# Tuning a minibinder against a Muribaculaceae peptidase domain protein

The target is a peptidase S24/S26A/S26B/S26C domain-containing protein from Muribaculaceae.

Target sequence: MLQQAQGADGDPSRVSKDFDAGPIDRANPGATRPRIPFTAAAGALSIATNAACDADCERFPVITTFPAYDFTIKIEGDSMAPDYLSGDELACRFVDYPANIKWGEPHILDTRDGVVFKIPYFGGDQIMCRSINPDGPSFLVDCADVLHVASIVGFTRQLQP

Starting minibinder: SKEYGDEEFLEVHYQKIKLVGRKMAKKGMTKAEVEEYLVRKYSVKDPEVLAIFFEGVDEWIRENQ

Here is the predicted structure of the unmutated complex.
Amino acid sequence: MLQQAQGADGDPSRVSKDFDAGPIDRANPGATRPRIPFTAAAGALSIATNAACDADCERFPVITTFPAYDFTIKIEGDSMAPDYLSGDELACRFVDYPANIKWGEPHILDTRDGVVFKIPYFGGDQIMCRSINPDGPSFLVDCADVLHVASIVGFTRQLQP
Amino acid sequence: SKEYGDEEFLEVHYQKIKLVGRKMAKKGMTKAEVEEYLVRKYSVKDPEVLAIFFEGVDEWIRENQ
């Protein structure tokens, strides 16, 4: 199911140090956040955490009505339909895994096999990843292969006439 | 088409977390220690899920008393 403008649970008052290159400097009148392509290779979210590596990613203007977030990612595919549809731009906030993950809620996982967007469930030394779409895949990810985890604080969806 | 529906996923999840509970009991942890560890370290707070870990703990204790 499509989840419209899902305002994040959690505490938006915290500032992520992983983006301390800051917003776009003098060339941008408003703050921005890195925009990560969904098909990025393993470790793609490391680019979003590297404050000095601004040139390696697009930047998307901060949506000031959303809770604080660290990056955006445009999802592809329908495995999280109907809540999230292909083309949705997710606003994501890094979480301290495993202490702050919200099991049973959608997350972005940056794994050695690539970036995935799924609902994680605790499975000991593995994370069990479930699609919202019943036709989508469910699979296991070794915890040792997880590089970054982020929760969803909101999203935007372009509508067409 | 159904690839592996919610029932298959739920059963696999149930068995995996019960096994984790059993392994924690094998290491000498009590239910209280298991709960505290899971809540603090992994944010595992759902009472229904915690109960499954405790089933694993109980299995170990019964088999090894």
């Amino acid at each position: 199911m499509l989840q419209q403008a899902q305002g994040a649970d959690g505490d938006p008052s915290r500032v992520s140090k992983d983006f301390d290159a800051g917003p776009i400097d003098r060339a941008n009148p408003g703050a921005t956040r890195p925009r990560i392509p969904f098909t990025a290779a393993a470790g793609a979210l490391s680019i979003a955490t590297n404050a000095a590596c601004d040139a390696d990613c697009e930047r998307f203007p901060v949506i000031t009505t959303f809770p604080a977030y660290d990056f955006t990612i445009k999802i592809e595919g329908d495995s999280m339909a109907p809540d999230y549809l292909s083309g949705d731009e997710l606003a994501c906030r890094f979480v301290d895994y495993p202490a702050n993950i919200k099991w049973g809620e959608p997350h972005i996982l940056d794994t050695r096999d690539g970036v995935v967007f799924k609902i994680p469930y605790f499975g000991g030394d593995q994370i069990m990843c479930r699609s919202i779409n019943p036709d989508g895949p469910s699979f296991l990810v070794d915890c040792a292969d997880v590089l970054h985890v982020a929760s969803i604080v909101g999203f935007t969806r372009q509508l067409q006439p | 088409s159904k690839e592996y529906g919610d029932e298959e996923f739920l059963e696999v999840h149930y068995q995996k977390i019960k096994l984790v509970g059993r392994k924690m009991a094998k290491k000498g942890m009590t239910k209280a220690e298991v709960e505290e560890y899971l809540v603090r370290k992994y944010s595992v707070k759902d009472p229904e899920v915690l109960a499954i870990f405790f089933e694993g703990v109980d299995e170990w204790i019964r088999e090894n008393q």

Every structure and outcome here is computed rather than measured, with each effect judged by comparing predicted interfaces.

## The loop after helix 2 and the N-terminus

What does S43N do to binding, given that the binder's Ser43 hydrogen-bonds to the backbone of target Ala99? Predicted binding strength increases. Asn43 bonds to the backbone of Ile101 instead, in the same target loop, and binder Lys16 gains a contact with target Leu140. The longer amide may reach a better-placed partner. This variant replaces the starting design as the reference, the best design so far, on which new mutations are made and judged.

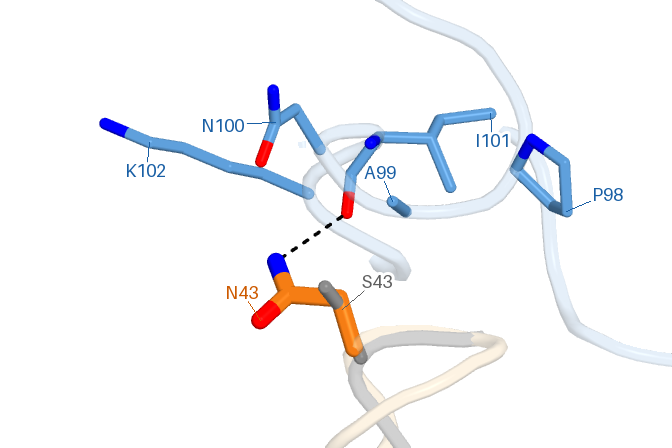
S43N beside target residues Pro98 to Lys102, with the old side chain in gray, the new one in orange and the target's residues in blue. Only one of the repeated predictions is pictured each time, with dashes for its possible hydrogen bonds; the description keeps to bonds found in a majority of the models.

Should we expect a boost from E3Y, where the binder's Glu3 rests against target Pro137? No, expect about the same binding. Tyr3 leans on the same proline, so an aromatic ring seems to offer little that glutamate's carbon chain does not. Glu3 stays.

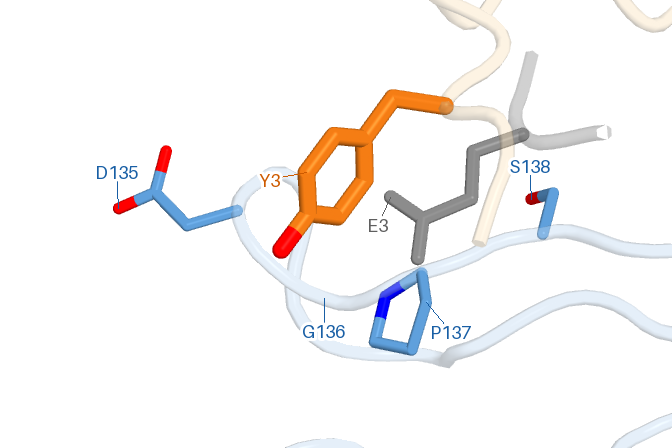
E3Y with target residues Asp135 to Ser138.

Does N43I, which replaces the binder's link to the backbone of target Ile101, compromise recognition? Yes, predicted recognition suffers badly. The binder can no longer be placed reliably on the target. Isoleucine's side chain cannot form the hydrogen bond that both serine and asparagine provide, which is a plausible cause. The reference keeps Asn43.

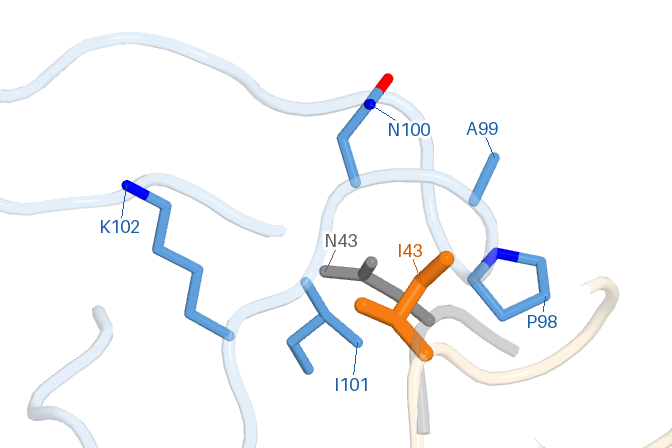
N43I by the target loop from Pro98 to Lys102.

Would you expect K2R to help engagement, when binder Lys2 only grazes target Ser138, Phe139 and Leu140? No, modelled engagement seems unaffected. Arg2 just brushes Ser138, and exchanging positive residues at the rim probably matters little. Lys2 remains.

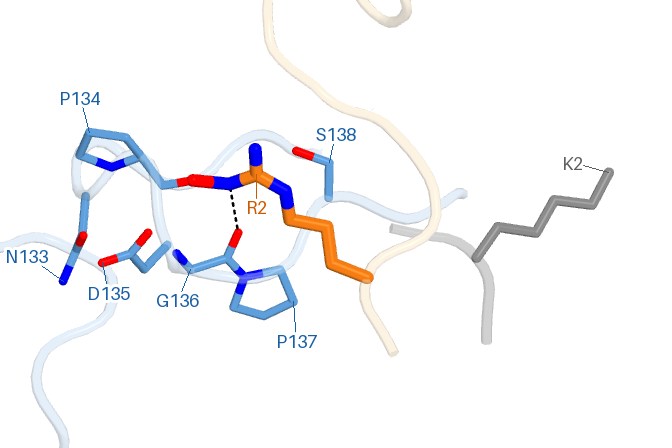
K2R near target Asn133 to Ser138, with the old binder superimposed on the new pose.

Is K2M/I17F likely to strengthen binding, changing that same lysine along with Ile17, which lies in binder helix 1 against target Phe122? No, it is predicted to weaken binding greatly, and both mutations are dropped. No dependable bound arrangement emerges. A phenylalanine might crowd Phe122, but its effect cannot be separated from the methionine's.

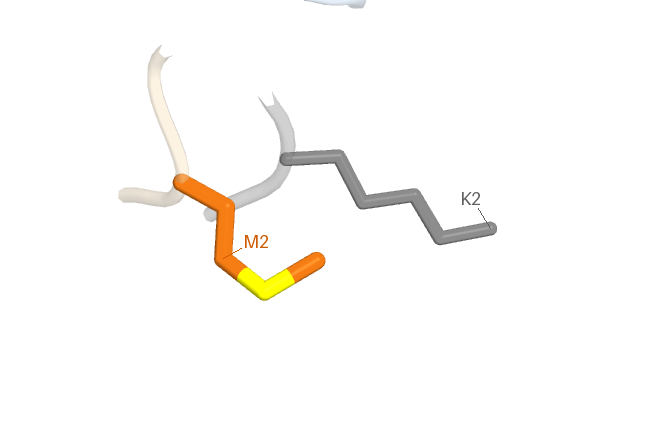
The K2M mutation, with no target residue near enough to draw.

Does the binder attach better after V44S, which alters a loop valine nestled against target Phe122? No, it is predicted to attach far less well. Ser44 gives up that contact and only skims target Trp103. A small hydroxyl group is probably a poor substitute for valine on this aromatic surface, and Val44 is retained.

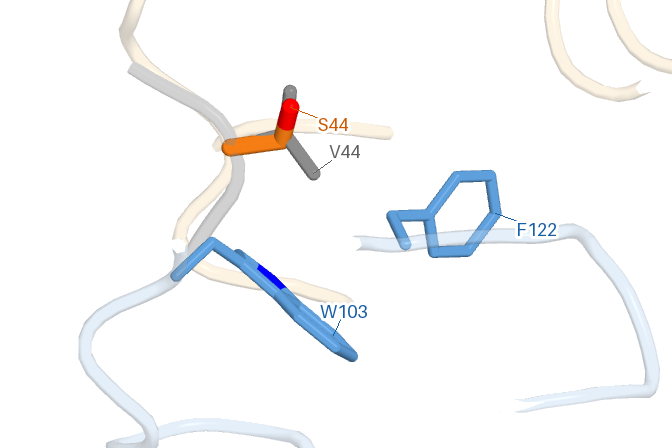
V44S with target Trp103 and Phe122.

## Around the target's Phe122

How does I17N affect binding, putting a polar amide where the binder's isoleucine meets target Phe122? Predicted binding strength increases greatly, and this variant becomes the reference. Asn17 hydrogen-bonds to the backbone of Phe122, and binder Val44 now also contacts target Trp103. Binder His13 loses its own bond to the Phe122 backbone and its contact with target Tyr121. Asparagine may be better placed to satisfy this strand's backbone: even a hydrophobic target residue has polar atoms to offer.

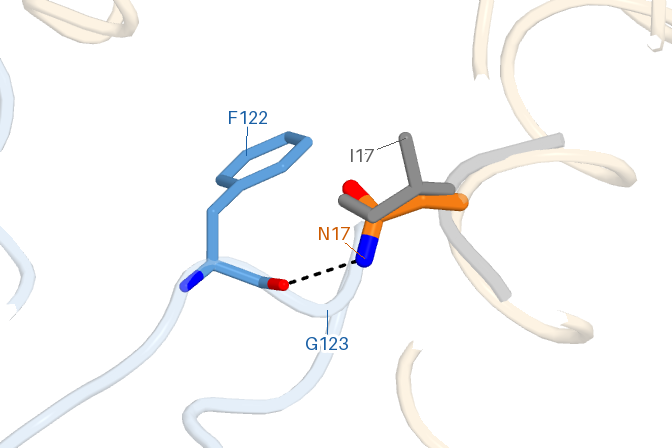
I17N next to target Phe122 and Gly123.

Should we expect G21A/Y42N to boost binding? The binder's Gly21 has no consistent target contact, while its Tyr42, in helix 2, lies against target Pro98 and Phe122 and bonds through its backbone to Trp103. No, expect a steep decline. Ala21 still finds no steady partner, and Asn42 hardly reaches Phe122. Binder Asn43 and Val44 lose their hold too, although Tyr37 and Lys41 move onto the target's Phe122. Losing the ring probably unseats the neighboring loop, though the alanine may contribute. Neither mutation is kept.

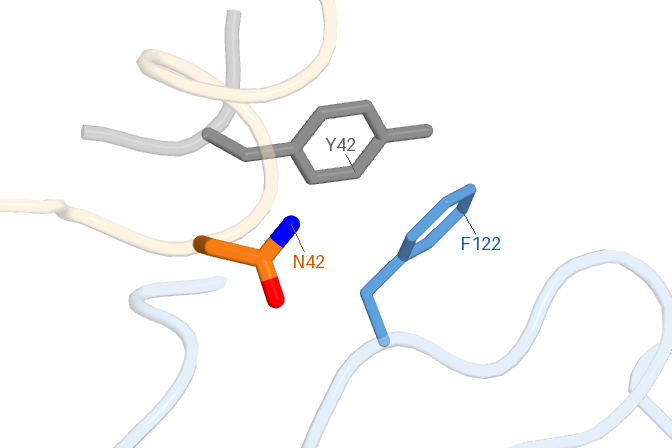
Y42N and target Phe122, with the old binder overlaid on the new pose.

Does R40K/Y42H compromise recognition, replacing that same tyrosine and a binder arginine at the fringe of target Ala99? No, predicted recognition is essentially unaffected. Lys40 stays marginal, and His42 preserves the tyrosine's contacts, though binder Val20 slips off target Phe122. A flat ring may be what position 42 needs, with the hydroxyl dispensable. The reference is unchanged.

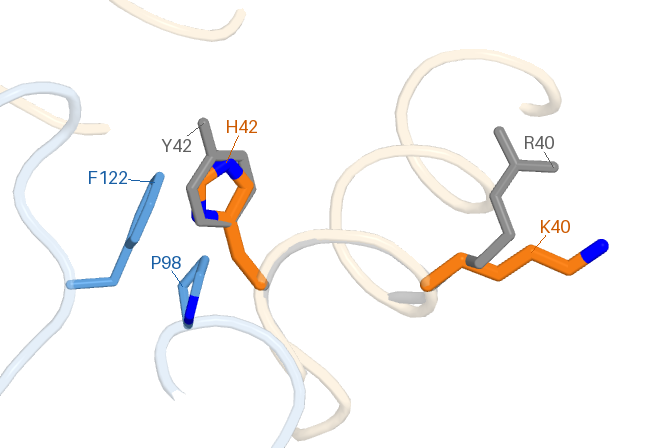
R40K/Y42H with target Pro98 and Phe122.

Would you expect N17L/N43W to help, exchanging the binder asparagines that bond to the backbones of target Phe122 and Ile101? No, it is predicted to hinder engagement severely. Leu17 sits against Phe122 and Trp43 against target Ala99 and Asn100, but both hydrogen bonds disappear. Binder His13 recovers its earlier contacts, apparently without making up the loss. Nonpolar bulk seems a poor trade for these bonds, although the cost of each swap is unknown. Both asparagines stay.

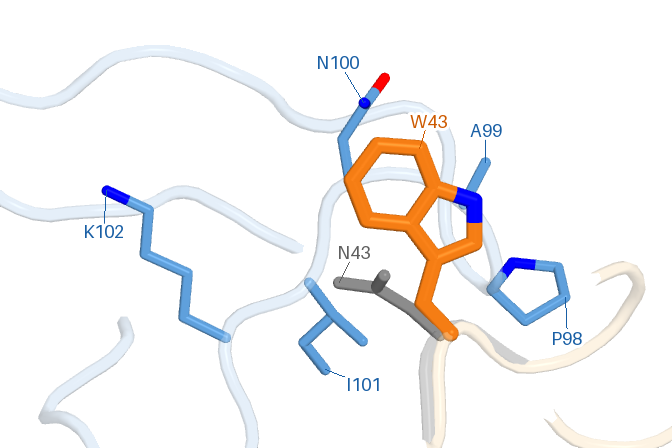
N43W alongside target Pro98 to Lys102.

Is V44K likely to strengthen binding, now that binder Val44 touches both Trp103 and Phe122 on the target? No, predicted binding is much weaker, so valine is kept. Lys44 reaches both rings, while the distant binder Tyr4 loses its backbone hydrogen bond with target Ser138. The local contacts alone do not explain the drop. Together with the serine result, it suggests that this site disfavors polar or charged side chains.

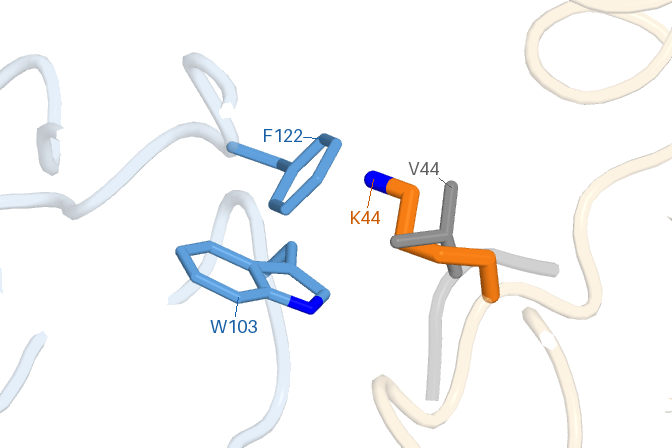
V44K beside target Trp103 and Phe122.

## Helix 1 on the target's strands

Does the binder attach better after F9M, which replaces a ring contacting target Tyr121, Met128, Arg130 and Ser138? No, it is expected to attach much less well. The prediction gives no trustworthy placement from which to read new contacts. Flexible methionine probably cannot bridge these strands as a broad, rigid ring does. Phe9 stays.

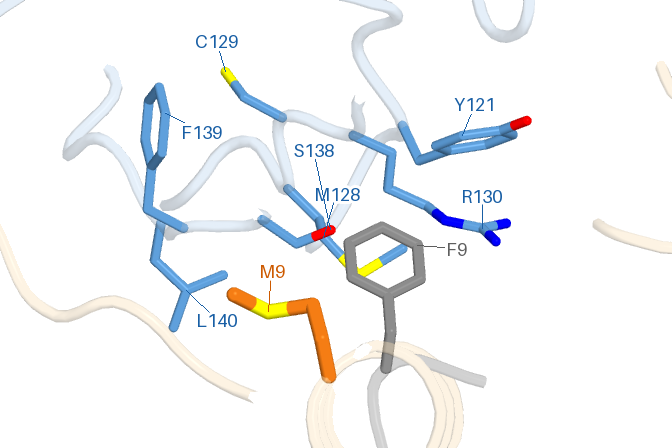
F9M with target residues including Tyr121, Met128, Arg130 and Ser138.

What is the impact of L10W/V12L, where binder Leu10 scarcely reaches target Arg130 and binder Val12 rests on Met128? Computed binding strength increases, making this variant the reference. Trp10 lies against target Tyr121 and Arg130, while Leu12 keeps Met128 and adds Leu140. Both larger side chains seem to cover more of the strand surface, and neither can be credited alone.

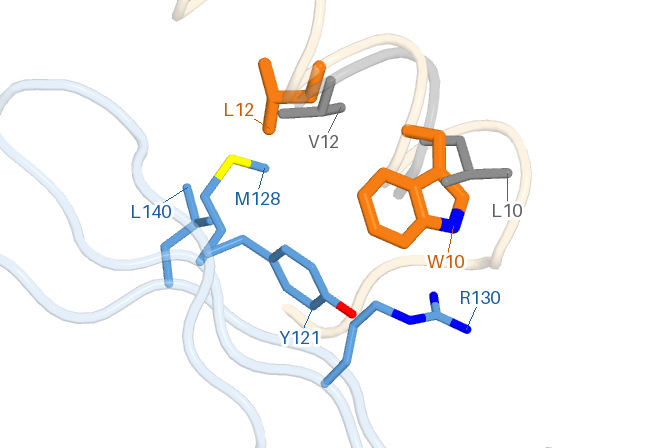
L10W/V12L with target Tyr121, Met128, Arg130 and Leu140.

## Along helices 1 and 2

Should we expect a boost from V20Y/L38M, given that binder Val20 contacts target Phe122 and binder Leu38 only grazes it? No, expect little change. Tyr20 touches Phe122 and target Gly124, and Met38 settles against Phe122. The added contacts bring no clear benefit, for reasons the structure leaves open, and the reference stands.

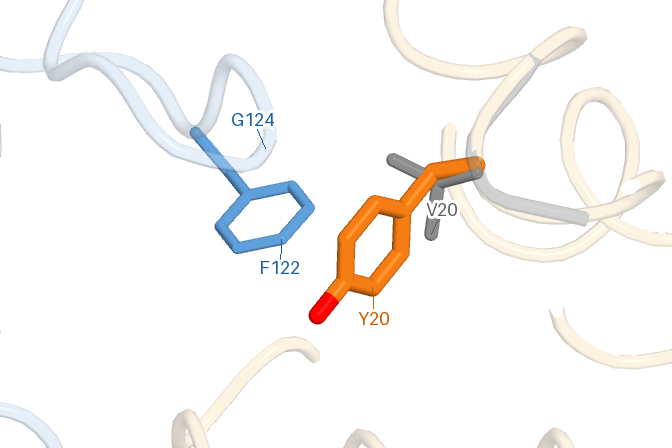
V20Y near target Phe122 and Gly124.

Does K41I compromise recognition, when the backbone of binder Lys41 hydrogen-bonds to that of target Ala99? No, modelled recognition is about the same. Ile41 loses the bond and only brushes target Pro98 and Ala99, which suggests that this particular bond contributes little. With nothing gained, Lys41 remains.

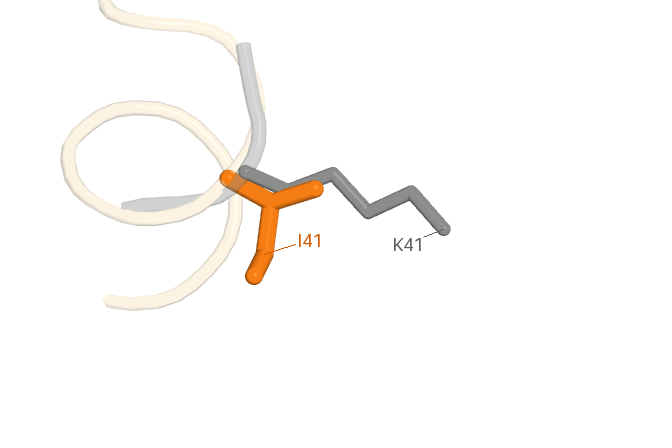
K41I, with no target residue close enough to show.

Would you expect W10L/H13M to help engagement, with binder Trp10 lying on target Tyr121 and Arg130, and binder His13 on Met128? No, the prediction is that it hinders engagement greatly. Leu10 keeps only Arg130, while Met13 touches Tyr121 and Met128. Their binder neighbors shift as well: Phe9 trades target Tyr121 for Phe139, Leu12 leaves Met128, Val20 leaves Phe122, and Lys16 settles against Gln126. The pair may disturb how helix 1 sits, though neither mutation is tested alone. Both are discarded.

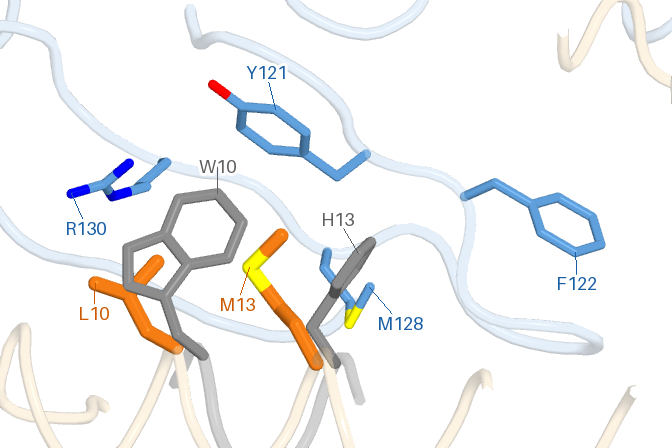
W10L/H13M with target Tyr121, Phe122, Met128 and Arg130.

## The whole interface

The best design carries L10W/V12L/I17N/S43N. It has a confidently modelled interface and is predicted to bind far better than the start.

Final sequence: SKEYGDEEFWELHYQKNKLVGRKMAKKGMTKAEVEEYLVRKYNVKDPEVLAIFFEGVDEWIRENQ

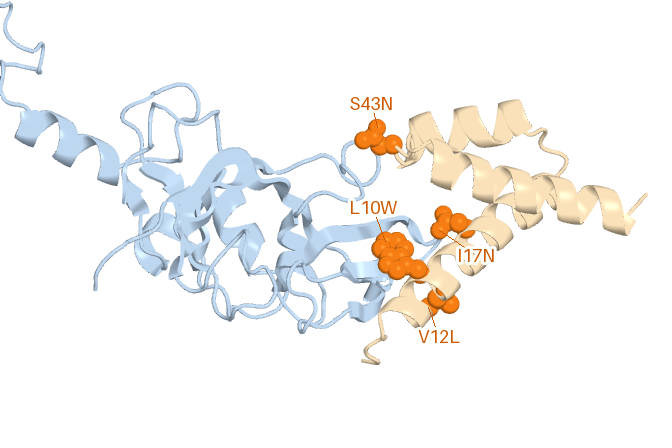
The final complex, with the target in pale blue, the binder in pale orange and the side chains that differ from the start as orange spheres.

The predictions favor a binder that covers the target's strands with large side chains. In binder helix 1, that means phenylalanine at position 9, over target Tyr121, Met128, Arg130 and Ser138, supported by tryptophan at 10 and leucine at 12 as a pair. Around target Phe122 and Trp103, they favor a ring at binder position 42, either tyrosine or histidine, and a compact nonpolar valine at 44.

They also favor asparagines at binder positions 17 and 43, which bond to the target backbone at Phe122 and Ile101. Binder Tyr4 pairs with the backbone of target Ser138, Asp6 forms a salt bridge with target Arg130, and Lys16 bonds to target Gln126, though no variant mutates these three.

The changes to avoid, by these predictions, are hydrophobic replacements for the two asparagines, serine or lysine at 44, and loss of the ring at 9 or, probably, 42. The neutral swaps at binder positions 2, 3, 20, 38, 40 and 41 suggest some freedom there, but extra contact alone does not ensure stronger predicted binding.